# Nanobody mutations against a phage protein

The target is a phage protein, with this sequence: MQVIKIEYEVTDHKLGGNYHFTEIAANVDAAVAYLEKNFTGLVDVTTDTVDYSDNPPVRVYHHTKERVDEDGDWDYPRETKIELYFEEVIE

Starting nanobody, with both chains numbered sequentially rather than by an antibody scheme: QVQLAESGGGLVQPGGSLRLSCSASGGDTNFNTMGWYRQAPGKQRELVASIFIFGRDITNYADSVKGRFTISRDNVEKRVYLEMNNLKPEDTAVYYCNAEDFVDDYWGQGTQVTVSS

All structures and outcomes here come from computation, and none has been measured.

## N32Q

Computed binding is essentially unchanged by N32Q in CDR1, so the starting design remains the running best. The longer amide keeps the hydrogen bond to target R78 and adds packing against it. Elsewhere, binder F102 gains contact with target L42 and H63, while binder E100 loses its salt bridge to target K65.

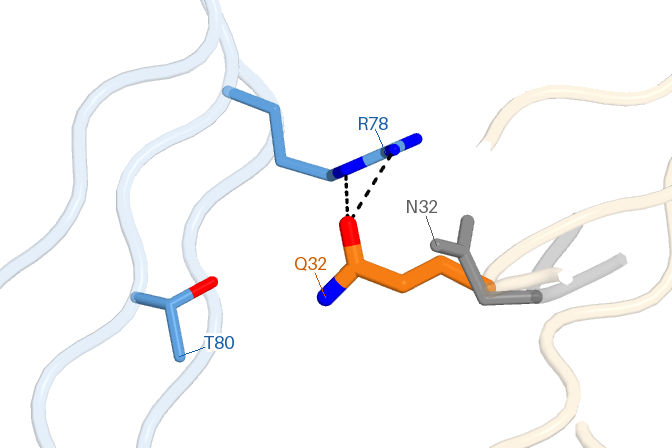
N32Q beside target R78 and T80, with the old side chain in gray, the new one in orange and the target's residues in blue. In every panel, a dashed line is a polar contact in that particular model; a bond that most other predictions lack is treated as absent in the text.

## S50E/D105L

S50E in CDR2 with D105L in CDR3 is expected to hurt, and both are dropped. Binder S50 has no steady contact, but D105 forms a salt bridge with target K65 that leucine cannot make. That loss may contribute, though the mutant cannot be placed reliably on the target.

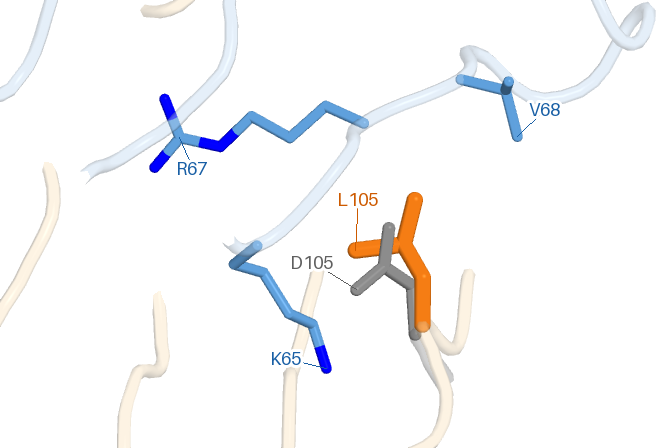
D105L with target K65, R67 and V68.

## F52N/F54R

With F52N/F54R in CDR2, computed binding goes up, and this mutant becomes the running best. Binder F52 only grazes target R78, whereas asparagine hydrogen-bonds to the backbone of target G16 and packs against Y19. Binder R54 rests on target F21, as the phenylalanine did.

Elsewhere, binder Q44 gains a hydrogen bond to target D71. Binder N32 and T33 trade their hydrogen bonds to target R78 for packing on R78 and L15, respectively, and binder E100 loses its salt bridge to target K65. The new backbone bond is a plausible benefit, but neither mutation is tested alone.

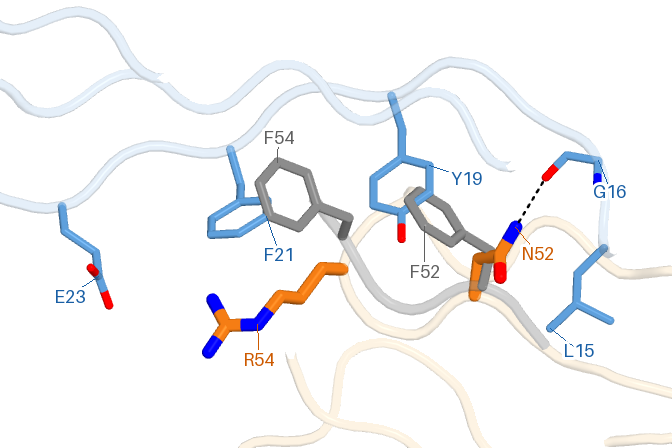
F52N/F54R near target G16, Y19 and F21, with the old binder laid onto the new pose.

## N32R/D101T/V103G

N32R/D101T/V103G, spanning CDR1 and CDR3, is predicted to bind much more weakly and is discarded. In the running best, binder N32 and the D101 backbone contact target R78, while binder V103 lies against target F39 and bonds to K65 through its backbone. The mutant has no dependable pose. Arginine could repel target R78, and glycine could loosen the loop while giving up the F39 packing.

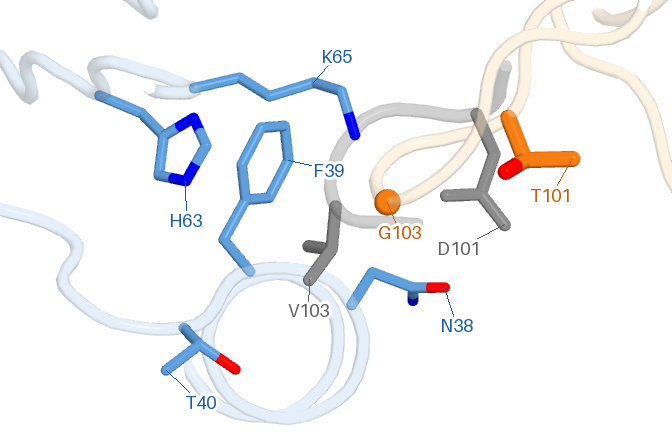
D101T and V103G with target N38, F39, T40, H63 and K65.

## F102W

F102W in CDR3 is expected to help and joins the running best. The phenylalanine packs against target Y8, F21 and F39. Tryptophan keeps these contacts and reaches target V10 and T80, although the backbone hydrogen bond to target R78 disappears. The larger ring probably covers this mostly hydrophobic patch more fully.

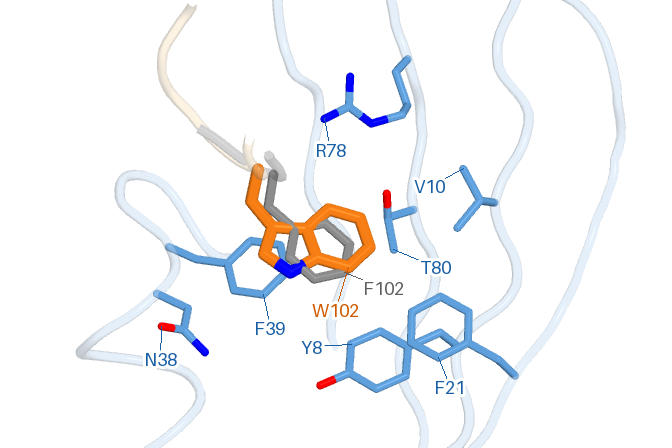
F102W among target Y8, V10, F21, F39 and T80.

## S50R/N52A

Computed binding goes down sharply with S50R/N52A in CDR2, and neither is kept. Binder S50 now sits against target L15, where a long, charged arginine may not fit. Alanine lacks the amide with which binder N52 bonds to the target G16 backbone. Without a trustworthy pose, both explanations remain tentative.

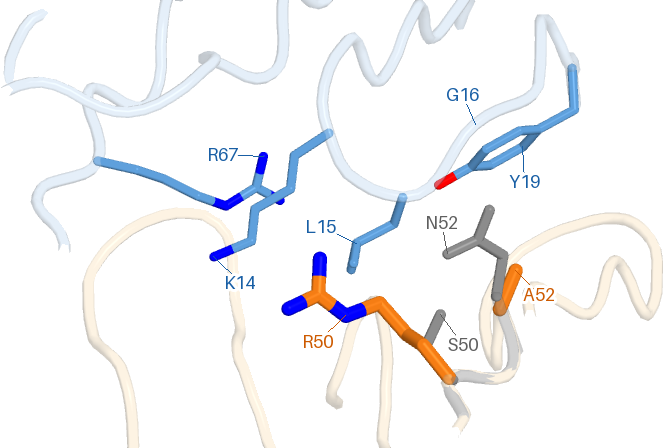
S50R/N52A near target L15, G16 and Y19, with the mutant laid onto the earlier design's pose.

## V103N

The CDR3 mutant V103N is predicted to bind more tightly and becomes the running best. Valine offers packing on target F39 and a backbone hydrogen bond to K65. Asparagine gives up that bond but keeps F39, packs against target T40 and hydrogen-bonds to the backbone of N38 and T40. Binder W102 also gains contact with target R78. A compact amide seems well matched to this exposed backbone.

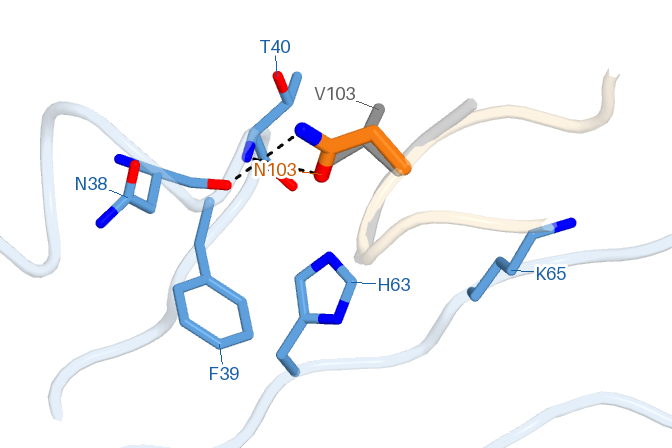
V103N beside target N38, F39 and T40.

## N32D/E100D/D101L

N32D/E100D/D101L, in CDR1 and CDR3, is expected to hurt badly and is set aside. Binder D32 gains a salt bridge to target R78 and a hydrogen bond to Y19. Binder D100 keeps the salt bridges to target R67 and R78 and adds K65, while L101 retains the backbone bond to R78.

However, binder D32 brings another negative charge near target D12, which already lies close to binder position 100. Binder W102 also loses contact with target Y8 and T80. Repulsion and poorer packing may outweigh the added salt bridges.

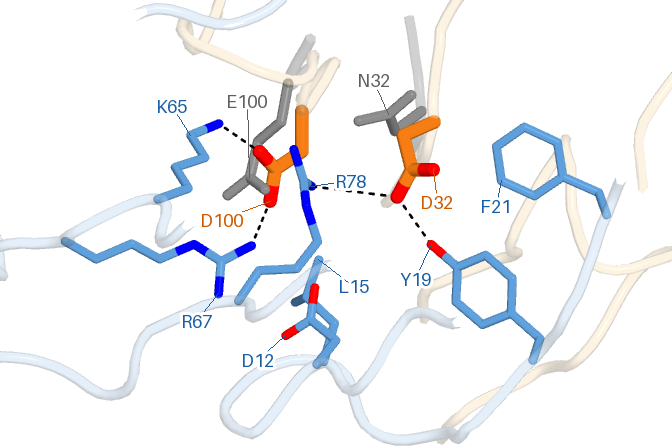
N32D and E100D with target D12, Y19, K65, R67 and R78.

## N32Q on the updated design

Repeating N32Q leaves computed binding about level, and the running best stands. Glutamine packs against target R78, which the asparagine now scarcely reaches. Binder N103 gains a hydrogen bond to target H63, and binder Y37 loses contact with target K14.

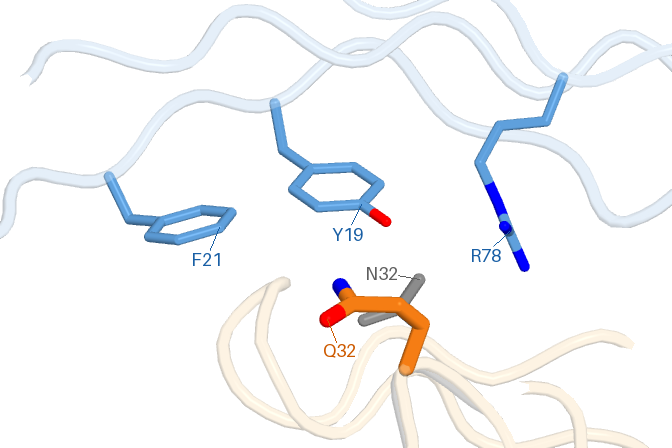
N32Q near target Y19, F21 and R78.

## R54Y/D101W/D104Q

Much weaker binding is predicted for R54Y/D101W/D104Q, in CDR2 and CDR3, so it is not carried forward. Beforehand, binder R54 packs on target F21, the D101 backbone bonds to target R78, and D104 only brushes target K65. Removing both aspartates may weaken attraction to these basic residues, but no reliable pose emerges to single out a cause.

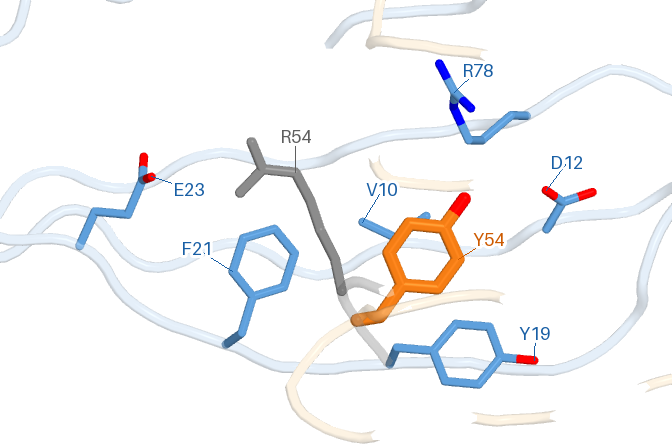
R54Y with target V10, D12, Y19, F21 and R78.

## R54Y/G55A/E100D

Computed binding drops steeply for R54Y/G55A/E100D, again in CDR2 and CDR3, and the running best is unchanged. Binder Y54 packs only on target F21, as arginine did, and A55 touches target Y19 more than glycine does. Binder D100 keeps the salt bridges to target R67 and R78 and replaces packing on K65 with a salt bridge.

Binder L47 loses target L15, W102 loses target Y8, and R45 loses its backbone bond to target E70. The shorter acid or the loss of a flexible glycine may shift the fit, though the contacts do not clearly explain so large a drop.

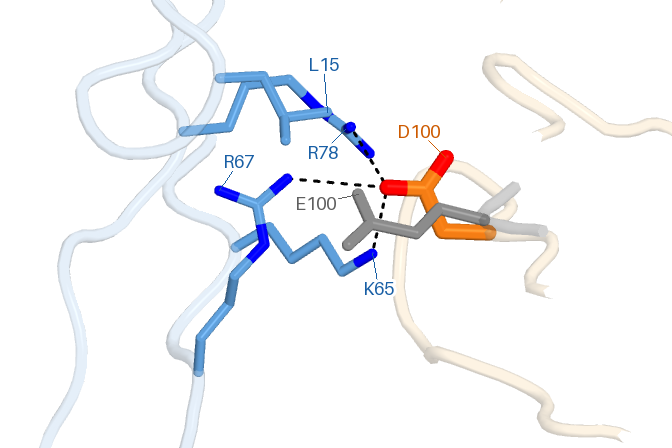
E100D with target L15, K65, R67 and R78.

## T33I

T33I in CDR1 is expected to make little difference and is not adopted. Both side chains pack against target L15, so the threonine hydroxyl appears dispensable here. Binder Y37 loses contact with target K14, and binder W102 with target R78.

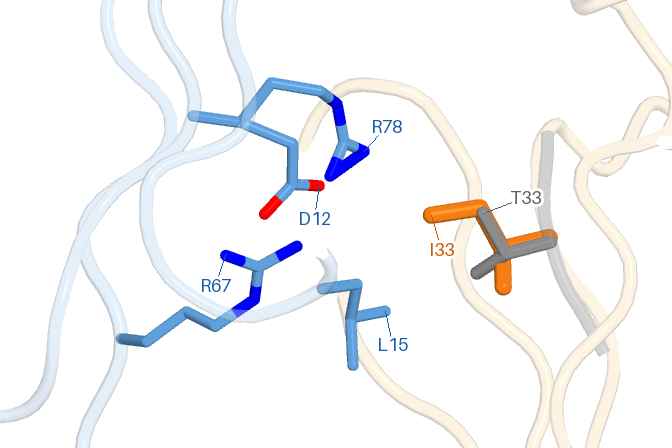
T33I near target D12, L15, R67 and R78.

## N32Q/T33V/R54Y

Computed binding rises with N32Q/T33V/R54Y, in CDR1 and CDR2, and all three enter the running best. Like their predecessors, binder Q32 skims target R78 and V33 packs on target L15. Binder Y54 extends the contact with target F21 to V10, D12, Y19 and R78, and hydrogen-bonds to D12. Binder N103 also bonds to target H63, while binder Q44 and N60 lose their bonds to target D71 and L15.

Tyrosine shows the largest change in contacts, with a ring for packing and a hydroxyl suited to an aspartate. It is never tested alone, however, and its earlier combinations suggest that any benefit depends on the accompanying residues.

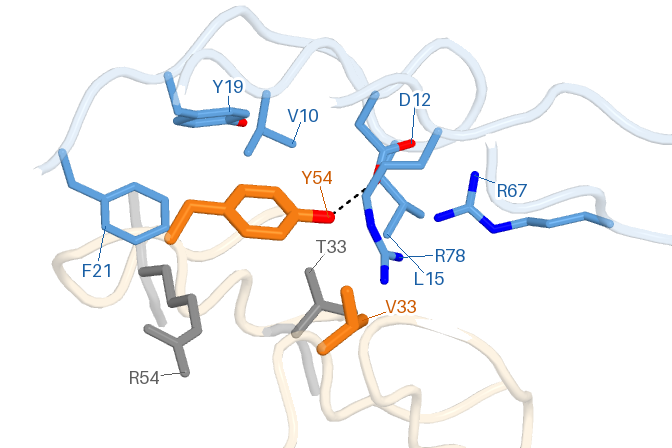
T33V and R54Y with target V10, D12, L15, Y19, F21 and R78.

## W102F

The CDR3 reversion W102F is predicted to bind far more weakly, so tryptophan stays. Phenylalanine retains target F21 and F39 but loses V10 and both the packing and backbone bond with R78. Binder Y54 also loses its bond to target D12 and its contact with R78, suggesting that the larger ring helps seat CDR2.

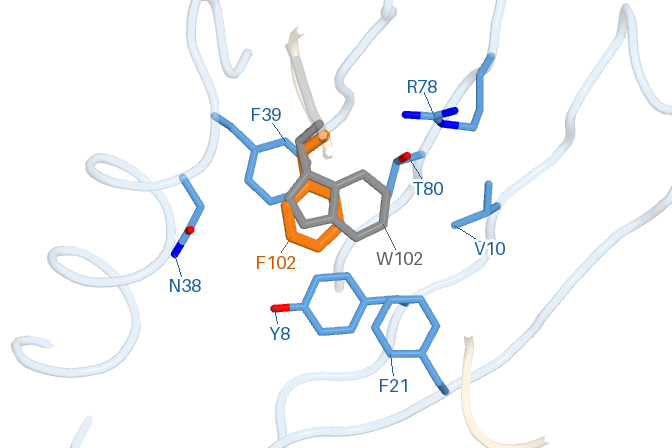
W102F among target V10, F21, F39 and R78.

## G55Y/E100M/D104P

G55Y/E100M/D104P, in CDR2 and CDR3, is expected to hurt severely and is dropped. Binder G55 and D104 make only marginal contact with target F21 and K65, but E100 forms salt bridges with target R67 and R78 that methionine cannot replace. Tyrosine and proline may also distort the loops. The pose is too uncertain to separate these effects.

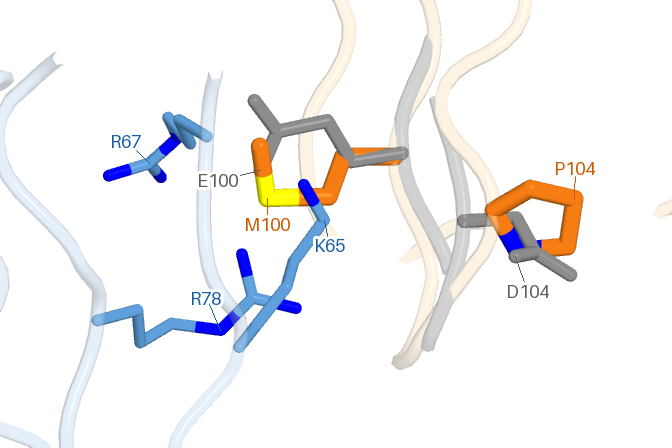
E100M and D104P near target K65, R67 and R78, with the mutant laid onto the earlier design's pose.

## N103E

With N103E in CDR3, computed binding goes down a long way, and asparagine is retained. Glutamate keeps the hydrogen bonds to target H63 and the T40 backbone and gains a backbone bond to K65. It loses the target N38 backbone bond and the F39 packing. The likely problem is that a carboxylate, unlike an amide, cannot donate a hydrogen bond to a backbone carbonyl.

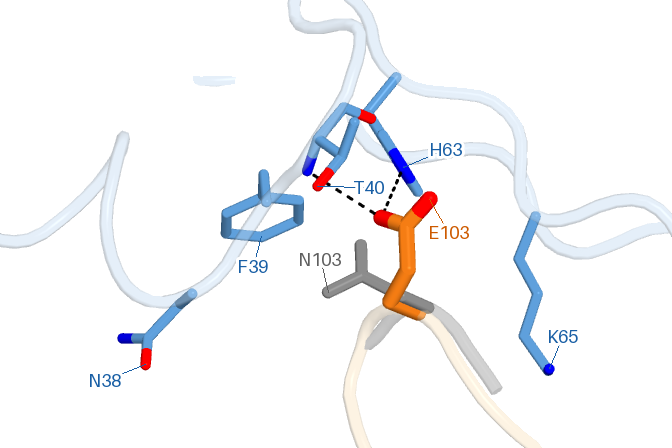
N103E with target N38, F39, T40, H63 and K65.

## What the predictions favor

The best design overall carries N32Q/T33V/F52N/F54Y/F102W/V103N. It has a confidently modelled interface and is predicted to bind far more tightly than the start.

Final sequence: QVQLAESGGGLVQPGGSLRLSCSASGGDTNFQVMGWYRQAPGKQRELVASINIYGRDITNYADSVKGRFTISRDNVEKRVYLEMNNLKPEDTAVYYCNAEDWNDDYWGQGTQVTVSS

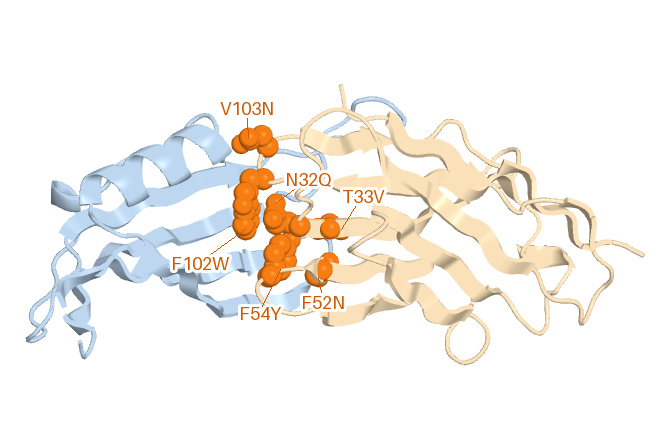
The final complex, with the target in pale blue, the binder in pale orange and the side chains that differ from the start as orange spheres.

The clearest predicted preferences, each backed by single mutations, are in CDR3. Binder position 102 favors tryptophan over phenylalanine against target V10, F21, F39 and R78. Position 103 favors asparagine over valine or glutamate beside the target N38 and T40 backbone.

With evidence only from combined mutations, the predictions favor binder N52 near target L15 and Y19, and Y54 across target F21 and D12. They also favor keeping binder E100 against target R67 and R78, D105 against K65, and D101 with its backbone bond to R78. Binder position 32 accepts either amide, and position 33 accepts threonine, valine or isoleucine against target L15.

The changes to treat warily are long charged residues at binder position 50, replacement of G55, charge at position 32 and removal of the CDR3 acids. Each appears only in combinations with weaker predicted binding, so its individual cost is unknown. Extra salt bridges do not ensure a computed gain, and the mutants that add them while losing packing around binder W102 fare much worse.